# Side-chain swaps in a minibinder against a recombinase catalytic domain

The target was a resolvase/invertase-type recombinase catalytic domain-containing protein from Alphaproteobacteria.

Target sequence: MLIGYARVSRGDDQSNTAQARALADAGCKRILKEEASGGRWERPELHRMLDHLRESDTVVVWKLDRLSRSLKDVLTIMERIEATSAGFRSLTEAIDTTTSRPVPEPSGADRAGEAP

Starting binder sequence: MKRRIRRMVEEFLRAVPPSQEEARRVLREGLRVLSDPNASARAERRVYRRFRRLVMQGKLEQRPGKILLSTLALMKRYLKARAAAQ

A model of the two together, with the target as the first chain:
């Protein structure tokens, strides 16, 4: 399932709307929203999402800075997502860990070790 | 996927300022390993760790840093797929 993660702030309706539209246009069936408040970086919705990720899921963000402004922190989050074998996609930076090829359903048989 | 990873490393190498000698050395050595069809899985995992360290050192500018993040994401999936094929 494509799960959008949105970070929204009060008073920036235009940016909040663009984010929601981009995630919906990307095909996100669920969009989790995190409200930025007071410079706190607790992000309970992000952590809840990460705790429930399944390998069939793909996390989609509008921009990397919706996750964090820190490259280190973004990397840590991306690694957490990959540890569940879930996909990750950023719409603005054109990052997509799923584009190498869809993993075929293994019904056994002709798995000759061929990777996409 | 491996050829796509190689292209991204080459693009990143062009984006790193010449004054960052250690980063450039890490990238060139990583590219050499990624270009070797006989490279061991252990060697390729070491490349991932060295590239990851570049991000963790906190010295990259945002744009080259985002390129390396994309590269690391693809490398992680490549390495997992390689391990699963064993």
């Amino acid at each position: 399932m494509l799960i959008g993660y949105a970070r929204v702030s009060r008073g920036d309706d235009q940016s909040n709307t663009a984010q929601a539209r981009a995630l919906a246009d990307a095909g996100c069936k669920r969009i989790l929203k995190e409200e930025a408040s007071g410079g706190r970086w607790e992000r309970p919705e992000l952590h809840r999402m990460l705790d429930h990720l399944r390998e069939s899921d793909t996390v989609v963000v509008w921009k990397l800075d919706r996750l964090s402004r820190s490259l280190k922190d973004v990397l840590t989050i991306m690694e957490r997502i990959e540890a569940t074998s879930a996909g990750f996609r950023s719409l603005t930076e054109a990052i997509d860990t799923t584009t190498s090829r869809p993993v075929p359903e293994p019904s056994g048989a002709d798995r000759a070790g061929e990777a996409p | 996927m491996k050829r796509r990873i190689r292209r991204m490393v080459e693009e990143f190498l062009r984006a790193v300022p010449p004054s960052q000698e250690e980063a450039r050395r890490v990238l060139r050595e990583g590219l050499r390993v990624l270009s070797d069809p006989n490279a061991s899985a252990r060697a390729e995992r070491r490349v991932y760790r060295r590239f990851r360290r570049l991000v963790m050192q906190g010295k990259l500018e945002q744009r080259p840093g985002k390129i390396l993040l994309s590269t690391l994401a693809l490398m992680k999936r490549y390495l997992k797929a390689r391990a699963a094929a064993q």

Every structure and every effect on binding below came from computational prediction, and none was measured.

## Helix 4 and neighboring helices

The first design carried L74H in helix 4, where binder Leu74 had grazed target Asp96. The predicted outcome for binding was an improvement, and this became the parent, the best design so far and the base for further swaps. His74 lightly touched target Asp96 and Ser100, a polar loop that may suit a polar neighbor better than leucine.

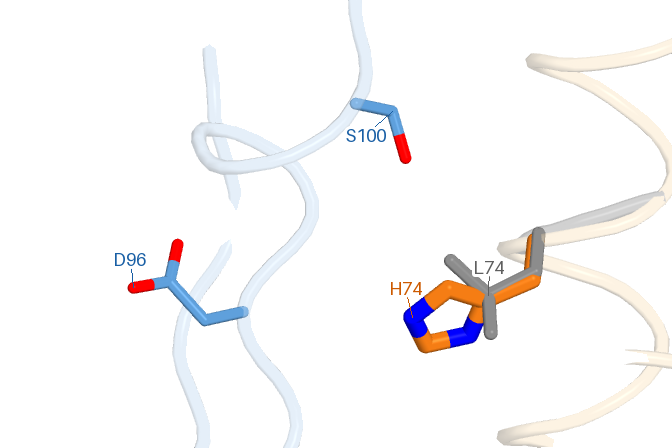
L74H near target Asp96 and Ser100, with the old binder laid onto the new pose (old side chain gray, new orange, target residues blue). Each close-up shows one of several predicted models, with close polar atoms joined by dashes; some don't hold up in repeat predictions, and the text doesn't count them.

Next came Y48E+V55W in helix 3, where Tyr48 had hydrogen-bonded to target Glu79 and Val55 had rested against target Leu71 and Leu75. Predicted call: greatly reduced binding. No reliable bound arrangement emerged. Tryptophan may have crowded the leucines, or glutamate may have repelled Glu79.

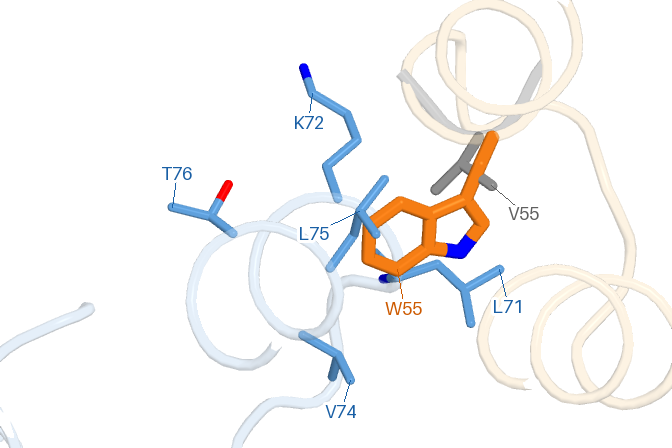
V55W laid onto the parent's pose, near target Leu71, Lys72 and Leu75.

R77K replaced a helix 4 arginine that had formed a salt bridge with target Glu82, hydrogen-bonded to target Thr97 and the Ala86 backbone, and touched target Ser100. This design roughly matched the parent in predicted binding and was not kept. Lys77 held onto Thr97 but lost the bridge and approached the like-charged target Arg101, suggesting that arginine's network was dispensable.

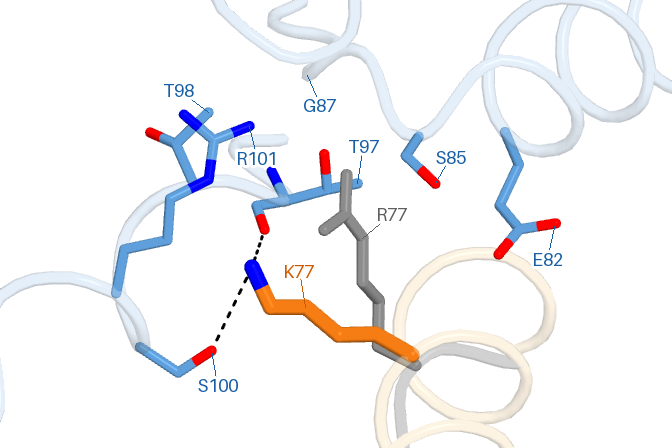
R77K with target Glu82, Thr97 and Arg101.

R3K was made in helix 1, where Arg3 had no lasting contact with the target. The computed outcome was essentially no change, and the parent stayed. Lys3 made no stable contact either, probably explaining the tie.

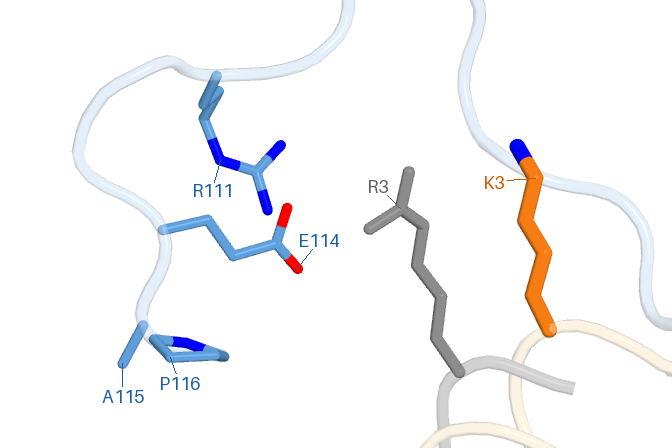
R3K with target Arg111, Glu114 and Pro116.

H74D replaced the histidine that brushed target Asp96 and Ser100. Predicted call: little effect on binding, so His74 remained. Asp74 had no regular partner, while binder Met56 gained contact with target Leu75. The earlier gain may therefore have reflected replacing leucine with something polar more than histidine itself.

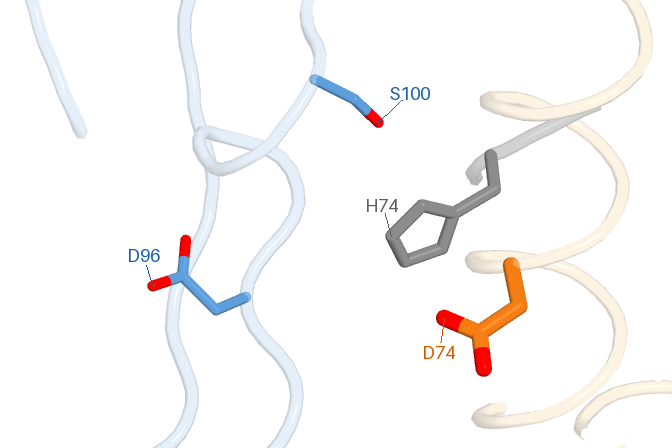
H74D with target Asp96 and Ser100.

## The middle of helix 4 and outlying positions

In S70P+L72K, the old Ser70 had lain against target Ile95 and Leu72 against target Leu75. The design fell far below the parent in predicted binding. It could not be placed with confidence, plausibly because proline disturbed helix 4, lysine brought charge into a hydrophobic contact, or both.

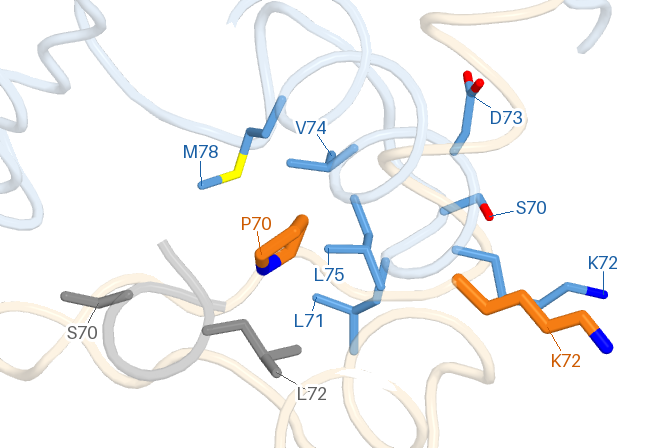
S70P+L72K laid onto the parent's pose, near target Leu71, Leu75 and Met78.

The next design carried R3E+R49Q+S70P+R82V; of the old residues, only Ser70 had consistently met the target, at Ile95. The predicted outcome was a decline. Pro70 still touched Ile95 and binder Met56 gained target Leu75, but binder Lys66 lost target Leu64 and its salt bridge to target Glu93. Proline, which lacks a backbone hydrogen-bond donor, may have distorted the preceding turn, though it was never tested alone.

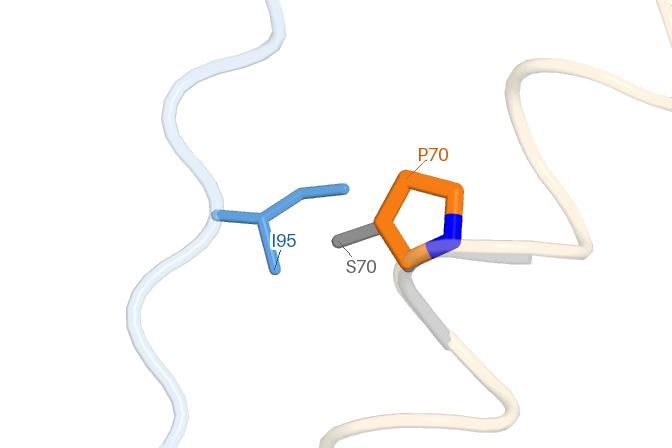
S70P beside target Ile95.

M1L+R7L+L60F+R77Q altered binder Met1, which lay on target Ser100, Leu60, which grazed target Leu71, the unengaged Arg7, and Arg77 with its network around target Glu82 and Thr97. Predicted call: reduced binding. Leu1 only brushed Ser100, Leu7 and Phe60 had no stable partners, and Gln77 kept just Thr97. Small losses may have added up, since losing the Glu82 bridge had been tolerated in R77K.

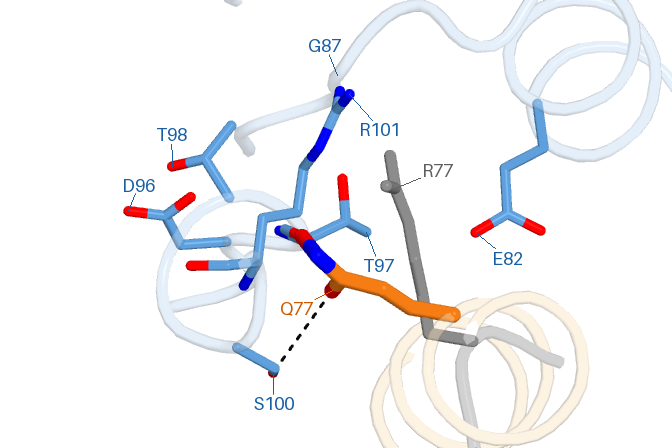
R77Q with target Glu82, Thr97 and Ser100.

R3Q+R7Y+L69G+A73K changed two noncontacting arginines along with Leu69, seated on target Val74 and Leu75, and Ala73, just reaching target Met78 and Thr97. The design was predicted to underperform the parent by a wide margin. No dependable pose was found. Glycine likely removed hydrophobic packing and loosened the helix, and lysine may have fitted poorly in alanine's space.

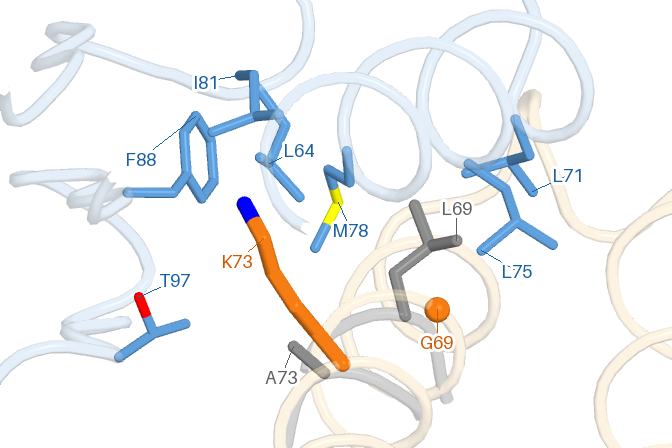
L69G+A73K laid onto the parent's pose, near target Leu75, Met78 and Thr97.

## The ends of the binder

A81V was made late in helix 4, where Ala81 had skimmed target Pro102. The modelled outcome was no real change, and the swap was dropped. Val81 found no lasting contact, as might be expected at the fringe of an interface.

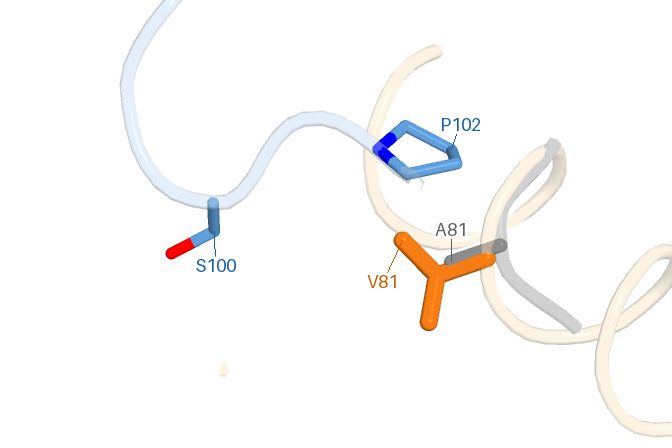
A81V near target Ser100 and Pro102, with the old binder laid onto the new pose.

R3I returned to the binder's unengaged Arg3. Predicted call: binding about the same, leaving the parent in place. Ile3 was also unengaged, so neither charge nor shape seemed important here.

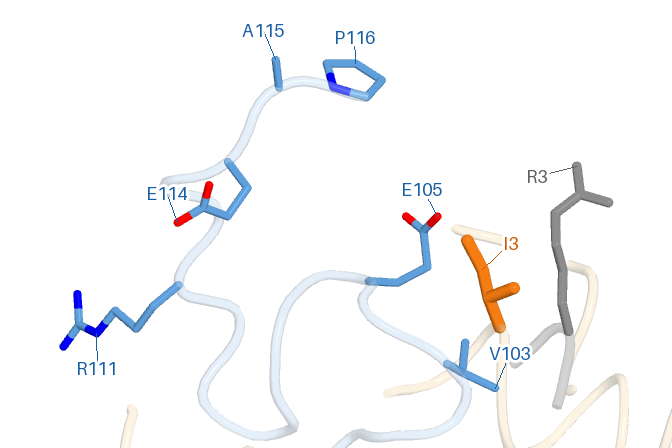
R3I with target Val103, Glu105 and Arg111.

## Along helix 4 and the supporting scaffold

In L60Y+E61W+K66G+L69A, the old loop residues Leu60 and Glu61 had brushed target Leu71. Binder Lys66 had touched target Leu64 and paired with Glu93, and binder Leu69 had covered target Val74 and Leu75. The design trailed the parent badly in predicted binding. Its placement was uncertain. Trimming Lys66 and Leu69 probably stripped away central contacts, although the new aromatics could have contributed.

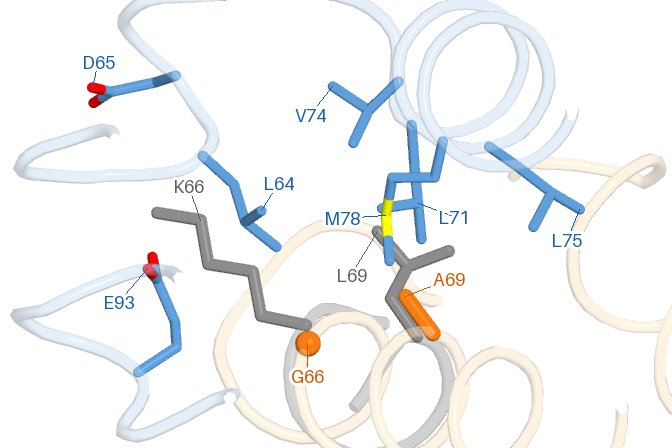
K66G+L69A with target Leu64, Val74, Leu75 and Glu93.

K2R+E10R+S70A+R77L changed two noncontacting helix 1 residues, Ser70 beside target Ile95, and Arg77 between target Glu82 and Thr97. The predicted outcome was an improvement, and this became the parent. Ala70 kept Ile95, Leu77 lay against target Thr97 and Ser100, and binder Lys66 gained a salt bridge to target Asp65; Arg2 and Arg10 had no stable partners. Alanine favors helices and may suit isoleucine better than serine does, but no single swap could be credited.

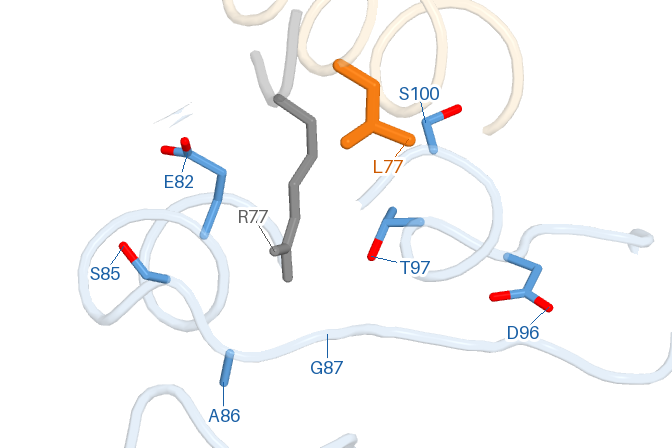
R77L with target Glu82, Thr97 and Ser100.

L27A+T71V altered residues in helices 2 and 4 that had no persistent target contact. Predicted call: enhanced binding, and both swaps were carried forward. Neither new residue engaged the target, while binder Lys66 lost its bridge to target Asp65 and binder Leu69 lost target Leu71. The contacts did not explain the gain.

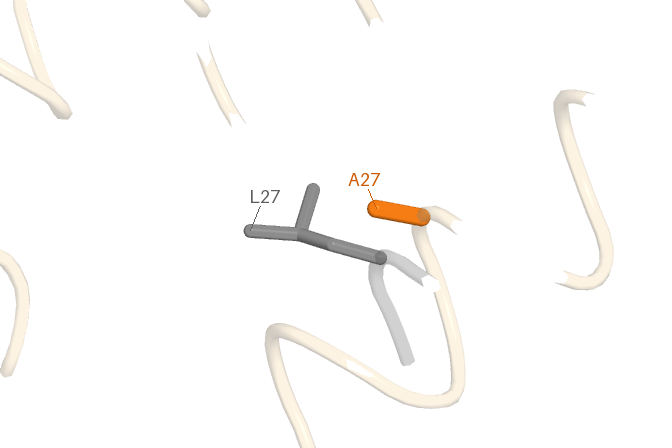
L27A, with no target residue close enough to draw.

## The polar rim of the site

R52M replaced the helix 3 arginine paired with target Glu79. This design underperformed the parent in predicted binding. Met52 only grazed target Leu75 and Glu79, suggesting that a neutral chain could not stand in for the salt bridge. A new hydrogen bond from binder Arg4 to the target Ala94 backbone apparently did not compensate.

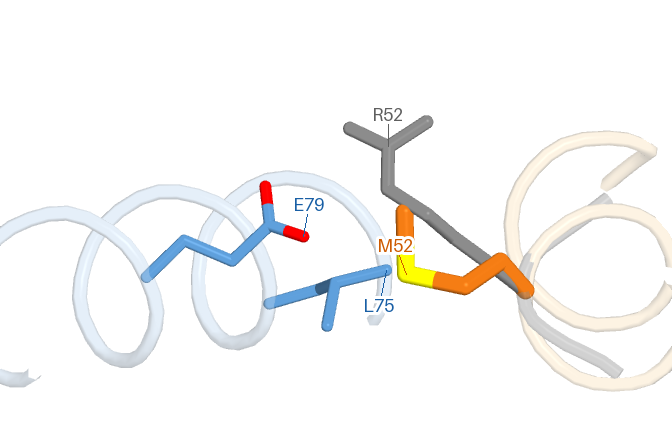
R52M with target Leu75 and Glu79.

The next swaps were Q62P+A73T+H74M+L77R. Binder Gln62 had hydrogen-bonded to the target Arg69 backbone and touched target Leu71, and Ala73 had skimmed target Met78, Ile95 and Thr97. Binder His74 and Leu77 had met Ile95 and Thr97, respectively. The predicted outcome was a steep decline. Pro62 lost the hydrogen bond and Met74 disengaged, while Thr73 and Arg77 contacted Thr97. Either loss could have mattered, though Asp74 had earlier disengaged without cost.

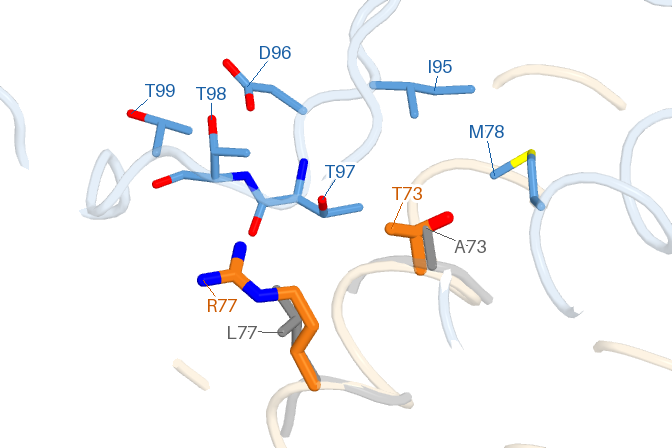
A73T+L77R with target Met78, Ile95 and Thr97.

Before A70V+K76V+L77M+K80E, binder Ala70 had touched target Ile95, Leu77 target Thr97, and both lysines target Glu82, Lys80 through a salt bridge. Predicted call: reduced binding. The pose shifted, with Val70 and Met77 touching more of the target loop and Val76 still on Glu82. Glu80 paired with target Arg101 but sat near Glu82. Repulsion there or added bulk at position 70 may have driven the shift, which separated binder Lys66 from target Leu64 and Glu93, and binder Leu69 from target Met78.

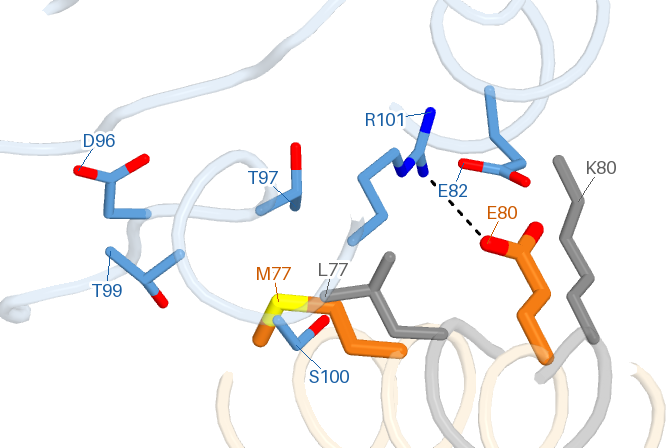
L77M+K80E with target Glu82, Thr97 and Arg101.

R4E+R25E+D36S+L77R changed Arg4, which grazed target Thr99, the noncontacting Arg25 and Asp36, and Leu77 on target Thr97. The design about matched the parent in predicted binding and was not adopted. In a shifted pose, Arg77 bridged to target Glu82 and hydrogen-bonded to the backbone of target Ser85 and Ala86, while the other new residues stayed unengaged. Extra polar contacts here again brought no evident advantage.

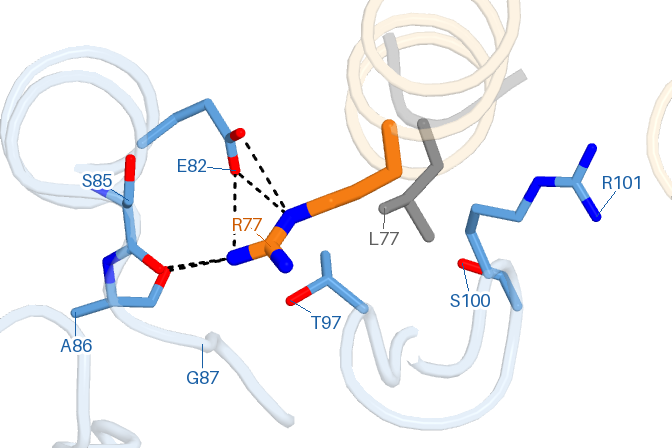
L77R with target Glu82, Ser85, Ala86 and Thr97.

## The whole interface

The best design was the parent established by L27A+T71V. It carried K2R+E10R+L27A+S70A+T71V+L74H+R77L and was predicted to bind far better than the start.

Final binder sequence: MRRRIRRMVREFLRAVPPSQEEARRVAREGLRVLSDPNASARAERRVYRRFRRLVMQGKLEQRPGKILLAVLAHMKLYLKARAAAQ

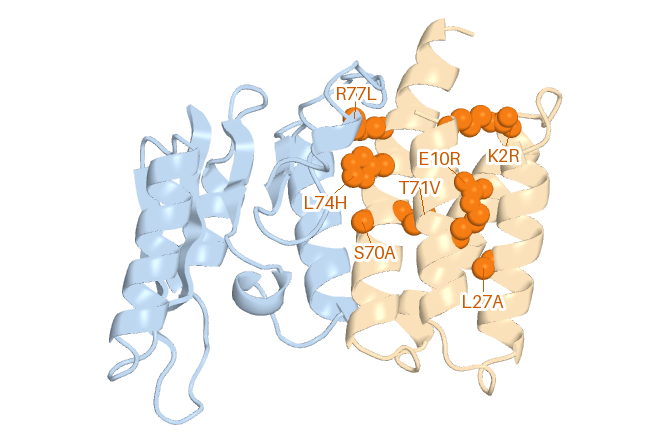
The final complex, with the target pale blue, the binder pale orange and side chains that differ from the start as orange spheres.

The predictions favored a hydrophobic center, with binder Val55, Met56, Leu69 and Leu72 covering the target patch of Leu64, Leu71, Val74, Leu75 and Met78. Around it they favored positive side chains facing target glutamates: Arg52 at Glu79, Lys66 at Glu93, and Lys76 and Lys80 at Glu82. Of these, only Arg52 was tested alone. Binder Gln62 added a hydrogen bond to the target backbone.

Along the target's Ile95 to Thr97 loop, the favored binder had small alanines at 70 and 73, a polar residue at 74, and leucine at 77, where a salt bridge appeared optional. Mostly on the evidence of combined swaps, the predictions argued against proline in helix 4, shrinking Leu69, putting bulk or charge into the hydrophobic center, neutralizing Arg52, and placing acidic residues opposite the target's glutamates.